Biochemist: This site on thioredoxin mixes exposed hydrophobic side chains with amides and charged groups. How does an antibody cover the greasy parts while accommodating the polar ones?

The target sequence is: MAVVELNKESFQKTVTGSDFVIVDFWAPWCGPCRSFAPTYEKVSDDHPNIIFAKVNTEEEREIAQYFQIRSIPTLMIFRENVIIFNQPGALPEGSFRELVQKAGELDMVEVHKQIKEENNST

The starting antibody Fv is: VH: QVQLVQSGAEVKKPGASVKVSCKAFGYTFELYMIHWVRQAPGQGLEWVGWIQPMNGDTRYAQKFQGRVTMTRDTSISTAYMELSRLRSDDTAVYYCARPLTLIQEDVLAYWGQGTMVTVSS VL: DIQMTQSPSSVSASVGDRVTIACQASQSIGSLLNWYQQRPGKAPQLLIYKASTLQSGVPSRFSGSGSGTDFTLTINSLQPEDFATYYCQQTYSYPTTFGGGTKLEIK

A model of the two together, with the target as the first chain:
């Protein structure tokens, strides 16, 4: 599945419409973002059941502000409509593949139970 | 109830290393960074770095690069900070802290009780 | 690195007084500033984040204001338990940095 570009109209629909969404926050002027993009796309090809998305922070300033994006690239992972990972910086391919695997293995029943006490939701 | 419990006080000689532990309770350990912040006696707060428990990635303040190593063991929900080549000016209380939320990842809402590390001849 | 300068370094005040504490960043940090309270012998506790948002459980006598480089923590109607040191923290860029602290002594 090709990497999906999100905007303020499609962001919420995409995140709420799938149980596993990864978002790469990037900008065209960002050298490290451009260097990471091939790795991001390569890994996406091996995971057709996961939505690999990107958000251009120059064009989607409201989204970037809402999530307090202060450096790019930033990777964010949503499982079952909740954030489970937020980290600035690109990852080497091996590390990114391991991250995707671990995010998929997360006990989402336990995560939802803990989030119900409003530790992570905004 | 989120709680961070740290290992006990350490007394070290200059040149030694120290490893402080921080055990997490009451939340999914893998989700949140663990920050380390130190405070020399009578002084302010100084950020040392963070570790991301899910993937083991780290970021260190430049001052500590090369002397600090942060690790974790997700099976026991524990983060570690090791500081090597200790000097007397490394004498401080070392705190671990967890962010308020995943979006406010640098807003330190939950703190361990602190670990006093004393470096003296 | 962004330096955070707090003033005053200490202040003595009476119960019931209004106290203000200033924090200045060496460059603009938007509203990405937090305030912490540290009682003697204890870990810091988050009071305010994003310059003006009170953390859950923090009494309404605490308030924060400011943006850019100049920030203020205000304590209205000072209480005995407010005897502590107060720190600001910028979270605009790494390394995240703290002010030098303001020690509040209650007469």
């Amino acid at each position: 599945m090709a990497v999906v570009e999100l905007n303020k109209e499609s962001f919420q629909k995409t995140v709420t419409g799938s149980d596993f969404v990864i978002v790469d926050f990037w900008a065209p002027w960002c050298g490290p973002c451009r260097s990471f993009a091939p790795t991001y796309e390569k890994v996406s090809d091996d995971h057709p059941n996961i939505i690999f998305a990107k958000v251009n922070t120059e064009e989607e300033r409201e989204i970037a502000q809402y999530f307090q994006i202060r450096s790019i690239p930033t990777l964010m992972i949503f499982r079952e409509n909740v954030i489970i990972f937020n980290q600035p910086g690109a990852l080497p391919e091996g590390s990114f593949r391991e991250l995707v695997q671990k995010a998929g293995e997360l006990d989402m029943v336990e995560v939802h139970k803990q989030i119900k006490e409003e530790n992570n939701s905004t | 109830q989120v709680q961070l419990v740290q290992s006990g006080a350490e007394v070290k000689k200059p040149g030694a290393s120290v490893k402080v532990s921080c055990k997490a309770f009451g939340y999914t350990f893998e989700l949140y960074m663990i920050h380390w912040v130190r405070q020399a006696p009578g002084q302010g707060l100084e950020w040392v770095g963070w570790i991301q428990p899910m993937n083991g990635d780290t970021r260190y303040a430049q001052k500590f690069q090369g002397r600090v190593t942060m690790t974790r063991d997700t099976s026991i929900s524990t983060a570690y900070m090791e500081l090597s080549r200790l000097r007397s000016d490394d004498t401080a209380v070392y705190y671990c802290a967890r962010p308020l939320t995943l979006i406010q990842e640098d807003v330190l809402a939950y703190w361990g009780q602190g670990t006093m590390v004393t470096v003296s001849s | 690195d962004i330096q955070m300068t707090q003033s005053p370094s200490s202040v003595s005040a009476s119960v019931g007084d209004r106290v203000t504490i200033a924090c200045q960043a060496s460059q603009s940090i938007g509203s990405l500033l937090n305030w912490y309270q540290q009682r003697p012998g204890k870990a810091p506790q988050l009071l305010i984040y994003k310059a003006s948002t009170l953390q859950s459980g923090v009494p309404s006598r605490f308030s924060g204001s400011g943006s850019g480089t100049d920030f203020t923590l205000t304590i209205n109607s000072l209480q005995p338990e407010d005897f502590a040191t107060y720190y600001c923290q910028q979270t605009y860029s790494y390394p995240t940095t703290f002010g030098g602290g303001t020690k509040l002594e209650i007469k």

Structural biologist: We can compare variants one change at a time. All the structures and outcomes are computed, so they are plausible predictions that no measurement has confirmed. H: and L: mark the antibody's heavy and light chains, each numbered sequentially, and target residues have no prefix. Each candidate is compared with the parent sequence, meaning the best design so far.

Biochemist: Take H:L102D, in CDR-H3. What does the leucine touch, and how does aspartate fare?

Structural biologist: H:Leu102 rests on Ile83 and Ile84, and its backbone hydrogen-bonds to Asn86. The candidate ranks far worse. It has no reliable bound arrangement to inspect, but placing a charge against two isoleucines probably costs it water without supplying a partner.

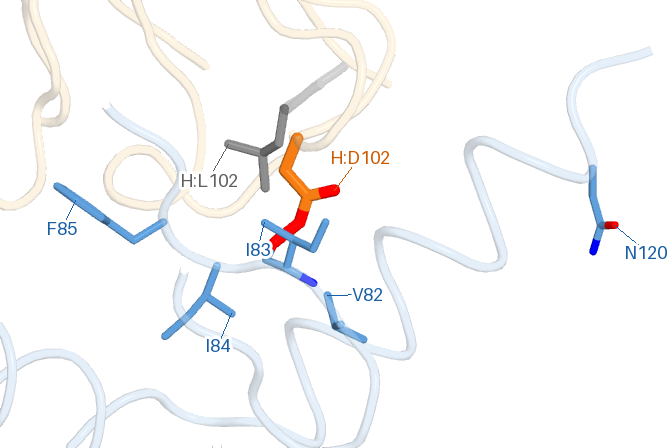
H:L102D is shown near Ile83 and Ile84, with the old side chain gray, the new one orange and target residues blue. In every panel, a dashed line is a polar contact in that particular model; some don't hold up in repeat predictions, and the text doesn't count them.

Biochemist: What about H:T28I, in CDR-H1?

Structural biologist: H:Thr28 only grazes Glu110, Val111 and Gln114 on a target helix. Isoleucine is predicted to strengthen binding and joins the parent sequence. It settles against those same residues, probably because its larger nonpolar surface suits the valine and the carbon stems of the polar side chains.

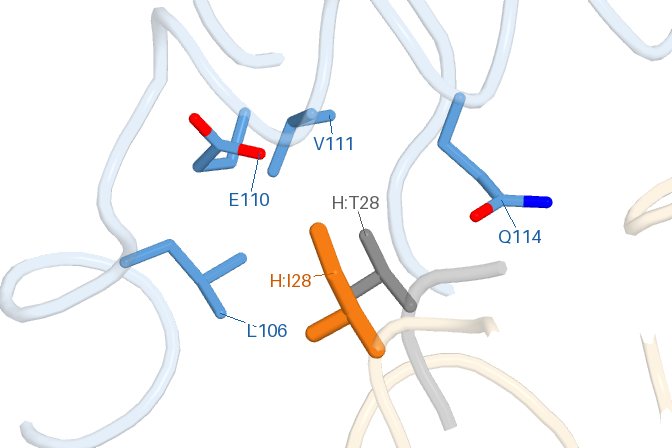
H:T28I is shown beside Glu110, Val111 and Gln114.

Biochemist: In the same loop, how does H:L31F compare?

Structural biologist: H:Leu31 lies against Ile84 and Leu106. Phenylalanine comes out far behind in the prediction, so leucine stays. No dependable placement of the antibody emerges, and I can only infer that the rigid ring is too bulky for this space.

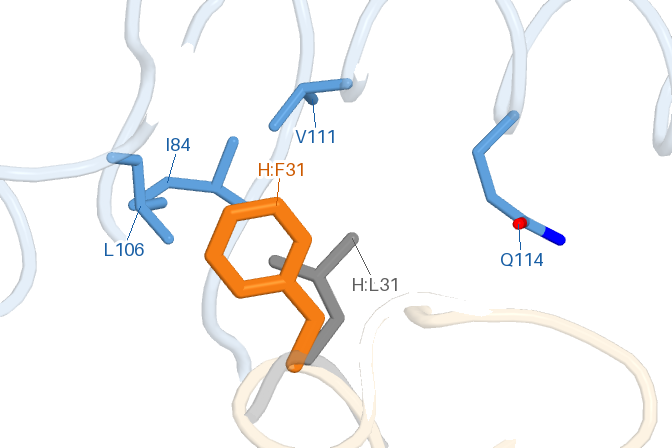
H:L31F is laid onto the parent's pose near Ile84, Leu106 and Val111.

Biochemist: And H:N55I, in CDR-H2?

Structural biologist: H:Asn55 touches Leu99. This candidate is a far better predicted binder and becomes the parent sequence. Isoleucine keeps Leu99 and also reaches Leu91 and Glu98, although H:Met54 loses contact with Ala103. A branched hydrocarbon probably covers this leucine-rich surface better than an amide that needs hydrogen-bond partners.

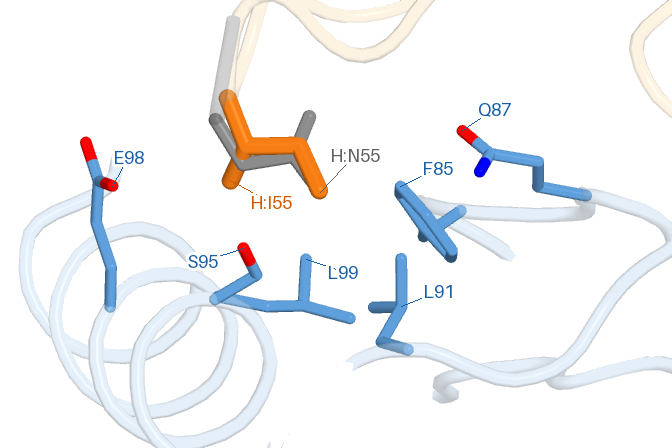
H:N55I is shown with Leu91, Glu98 and Leu99.

Biochemist: What happens with H:L102Y?

Structural biologist: The leucine still sits on Ile83 and Ile84, with its backbone bonded to Asn86. Tyrosine is predicted to weaken binding greatly and is set aside. It touches Val82, Ile83 and Ile115 and hydrogen-bonds to the Ile83 backbone, but gives up Ile84 and Asn86. H:Gln52 also loses Gln87, and H:Ile103 loses Phe67 and Gln68. The ring seems to fit only by displacing other parts of the interface.

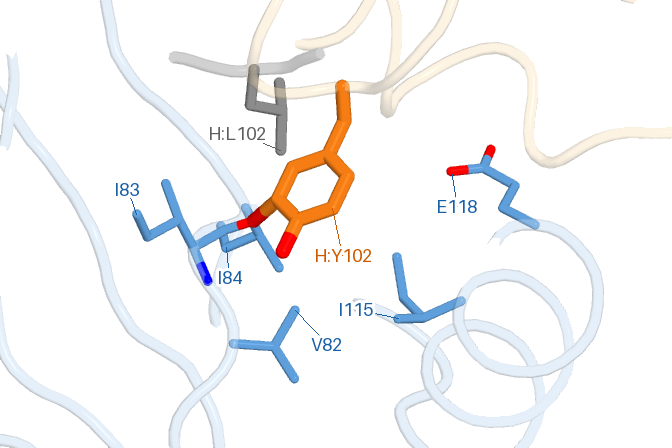
H:L102Y is shown among Val82, Ile83, Ile84 and Ile115.

Biochemist: How does H:M54Q do in CDR-H2?

Structural biologist: H:Met54 leans on Phe85 and Lys102. With glutamine the candidate ranks far worse, so methionine remains. Glutamine hydrogen-bonds to the Ile84 backbone, and its own backbone bonds to Lys102, but the packing disappears. Those bonds probably cannot repay the lost nonpolar contact and the cost of stripping water from an amide.

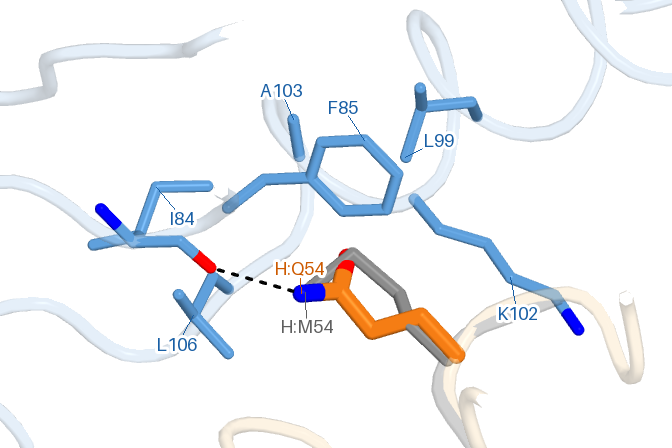
H:M54Q is shown near Ile84, Phe85 and Lys102.

Biochemist: On the light chain, what does L:Y92E do?

Structural biologist: L:Tyr92, in CDR-L3, just brushes Arg70. The prediction is essentially unchanged, and the parent sequence stands. Glutamate is equally marginal there and forms no salt bridge, suggesting that an opposite charge nearby offers little without suitable geometry.

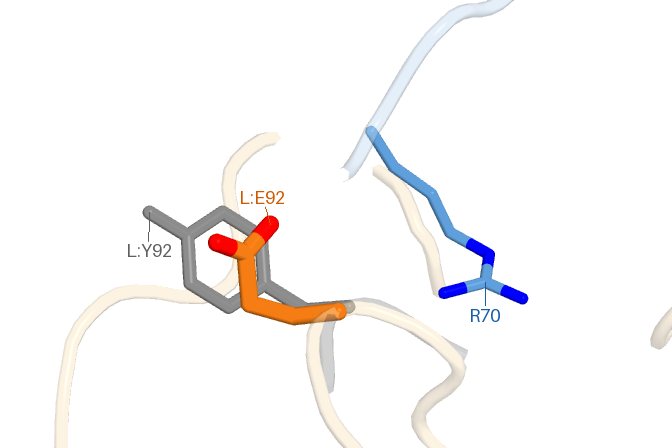
L:Y92E is shown with Arg70.

Biochemist: And serine in CDR-H3, with H:L102S?

Structural biologist: Again the leucine starts with Ile83, Ile84 and the backbone bond to Asn86. Serine makes a poorer predicted binder and is not kept. The backbone bond survives, but the isoleucine contacts go. Elsewhere H:Leu31 gains Val111, H:Ile55 gains Phe85 and H:Glu105 bonds to Asn86, apparently without making up the loss. Being small and neutral may explain why serine costs less than aspartate or tyrosine.

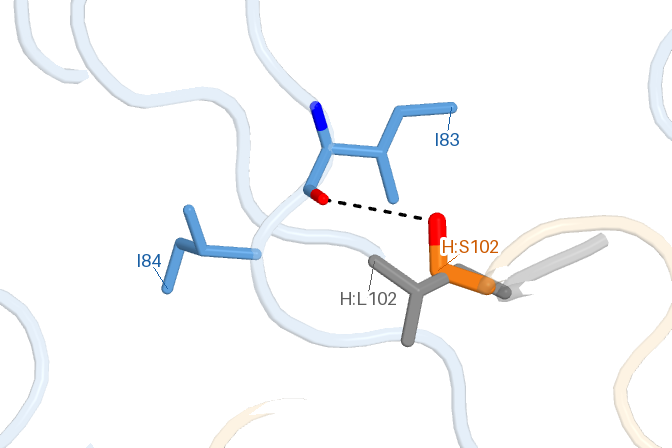
H:L102S is shown beside Ile83 and Ile84.

Biochemist: What comes of H:D57L, in CDR-H2?

Structural biologist: H:Asp57 hydrogen-bonds to Gln87 and lies against both it and Leu91. Leucine comes out behind in the prediction, so aspartate stays. The new side chain touches both residues but cannot make the bond, while H:Trp50 loses Gln87 and L:Tyr94 loses Pro88. That polar link may help position the neighboring contacts.

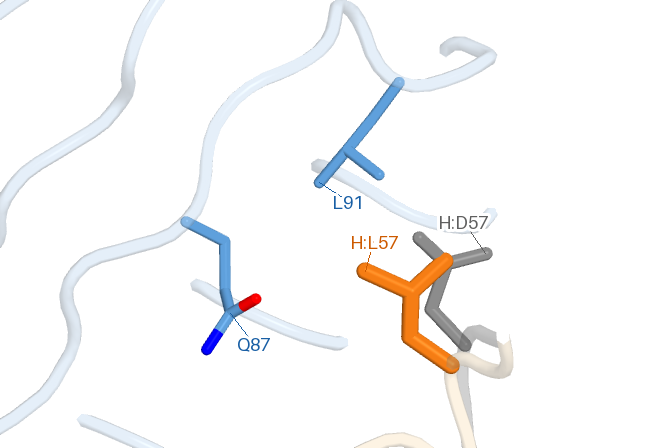
H:D57L is shown with Gln87 and Leu91.

Biochemist: How about H:D106N, in CDR-H3?

Structural biologist: H:Asp106 forms a salt bridge with Arg70. The candidate ranks about level with the parent sequence, which is retained. Asparagine makes no persistent target contact, so the contacts alone don't explain the tie. Perhaps H:Glu105, which also pairs with Arg70, is sufficient.

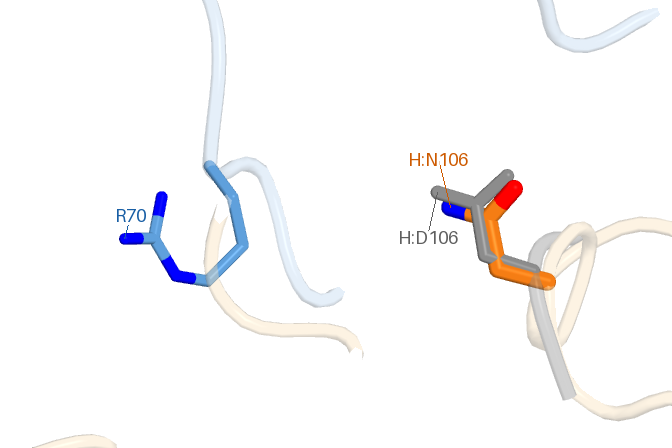
H:D106N is shown near Arg70.

Biochemist: Where does H:M54Y land?

Structural biologist: The methionine is in contact with Phe85 and Lys102. Tyrosine gives a far poorer predicted binder and is dropped. The bound arrangement is too uncertain to interpret. Taken with glutamine, this suggests that the position needs both flexibility and a nonpolar surface.

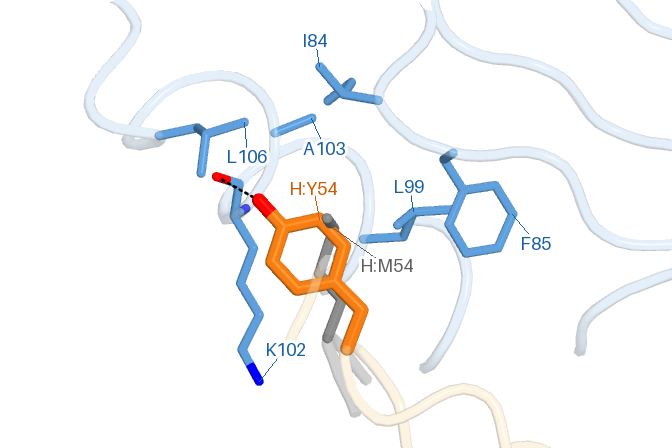
H:M54Y is laid onto the parent's pose near Phe85, Leu99 and Lys102.

Biochemist: What does H:Q104L do in CDR-H3?

Structural biologist: H:Gln104 hydrogen-bonds to Gln68. Predicted binding hardly moves, and the change is not carried forward. Leucine only skims Gln68, while H:Glu105 gains a bond to Asn86. The loss and gain may offset each other, or the original bond may be worth little.

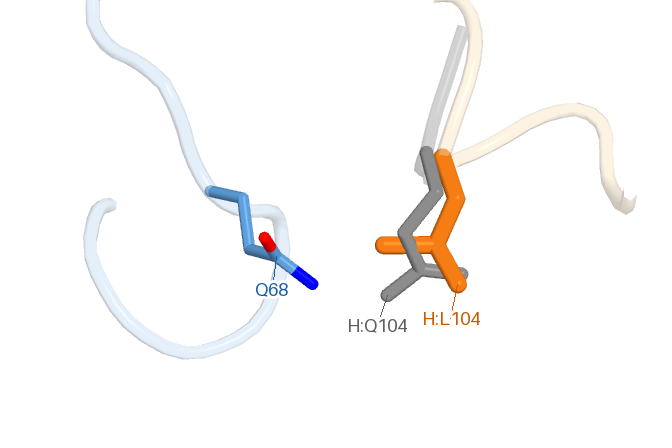
H:Q104L is shown beside Gln68.

Biochemist: And L:L32F, in CDR-L1?

Structural biologist: L:Leu32 rests against Arg70. Phenylalanine comes out ahead in the prediction and enters the parent sequence. It keeps Arg70 and extends to Gln68. A flat ring plausibly offers a broader surface to the planar ends of arginine and glutamine.

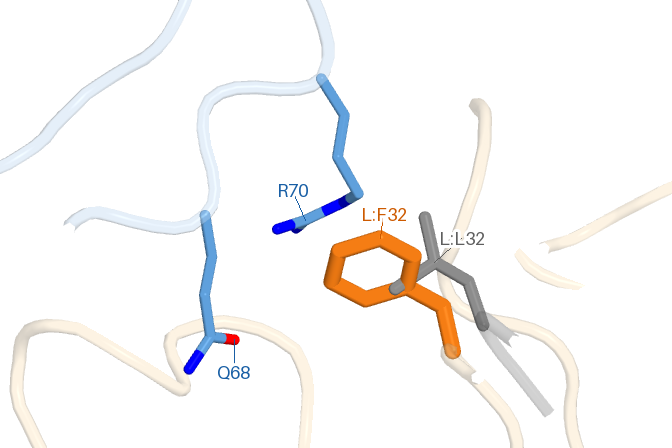
L:L32F is shown with Gln68 and Arg70.

Biochemist: How does H:T101N fare in CDR-H3?

Structural biologist: H:Thr101 has only a glancing contact with Glu118. The candidate ranks about the same, so threonine stays. Asparagine finds no lasting partner, H:Arg98 loses its salt bridge to Glu118, and L:Ser56 loses its bond to the Ser121 backbone. These contacts near the target's C-terminus may contribute little.

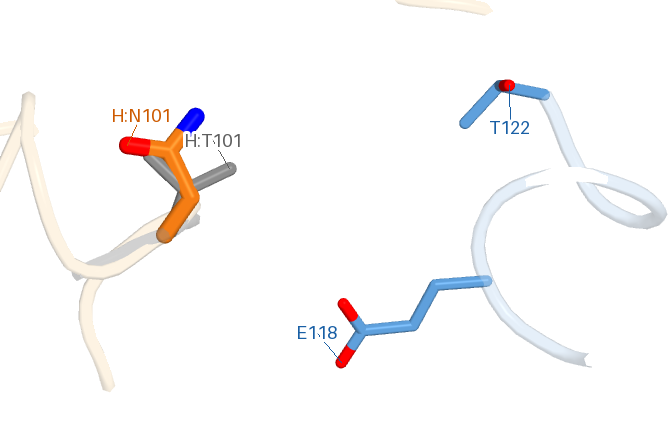
H:T101N is shown near Glu118 and Thr122.

Biochemist: Which design ranks highest overall?

Structural biologist: The one carrying H:T28I, H:N55I and L:L32F. It ranks far better than the start, and its interface is predicted with confidence.

Its sequence is: VH: QVQLVQSGAEVKKPGASVKVSCKAFGYIFELYMIHWVRQAPGQGLEWVGWIQPMIGDTRYAQKFQGRVTMTRDTSISTAYMELSRLRSDDTAVYYCARPLTLIQEDVLAYWGQGTMVTVSS VL: DIQMTQSPSSVSASVGDRVTIACQASQSIGSFLNWYQQRPGKAPQLLIYKASTLQSGVPSRFSGSGSGTDFTLTINSLQPEDFATYYCQQTYSYPTTFGGGTKLEIK

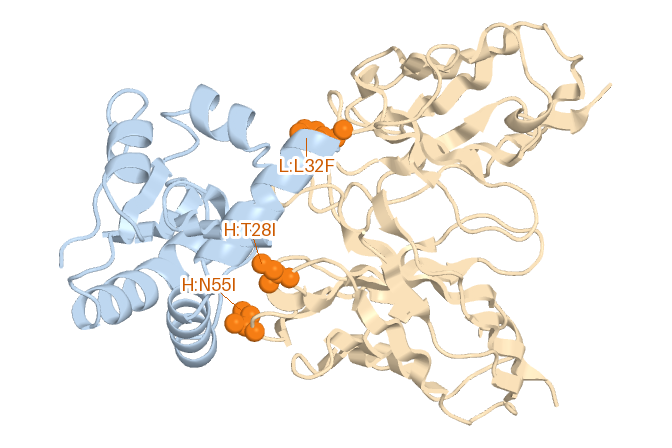
The whole final complex is shown with the target pale blue, the binder pale orange and the side chains from H:T28I, H:N55I and L:L32F as orange spheres.

Biochemist: So what does this target want from a binder?

Structural biologist: The predictions favor well-fitted nonpolar side chains over the strand from Ile83 to Phe85 and the surface beside it: H:Leu31, H:Leu102 and the flexible H:Met54. They reward extending that cover, most of all with H:Ile55 against Leu91 and Leu99, and also with H:Ile28 by Val111 and the aromatic L:Phe32 by Gln68 and Arg70.

Among polar contacts, they favor keeping H:Asp57 bonded to Gln87, whereas the H:Asp106 salt bridge and the H:Gln104 hydrogen bond each appear dispensable when removed alone. They argue against the aromatic replacements at H:Leu31, H:Met54 and H:Leu102, and against trading the packing of the latter two for polar or charged groups, even when new hydrogen bonds form.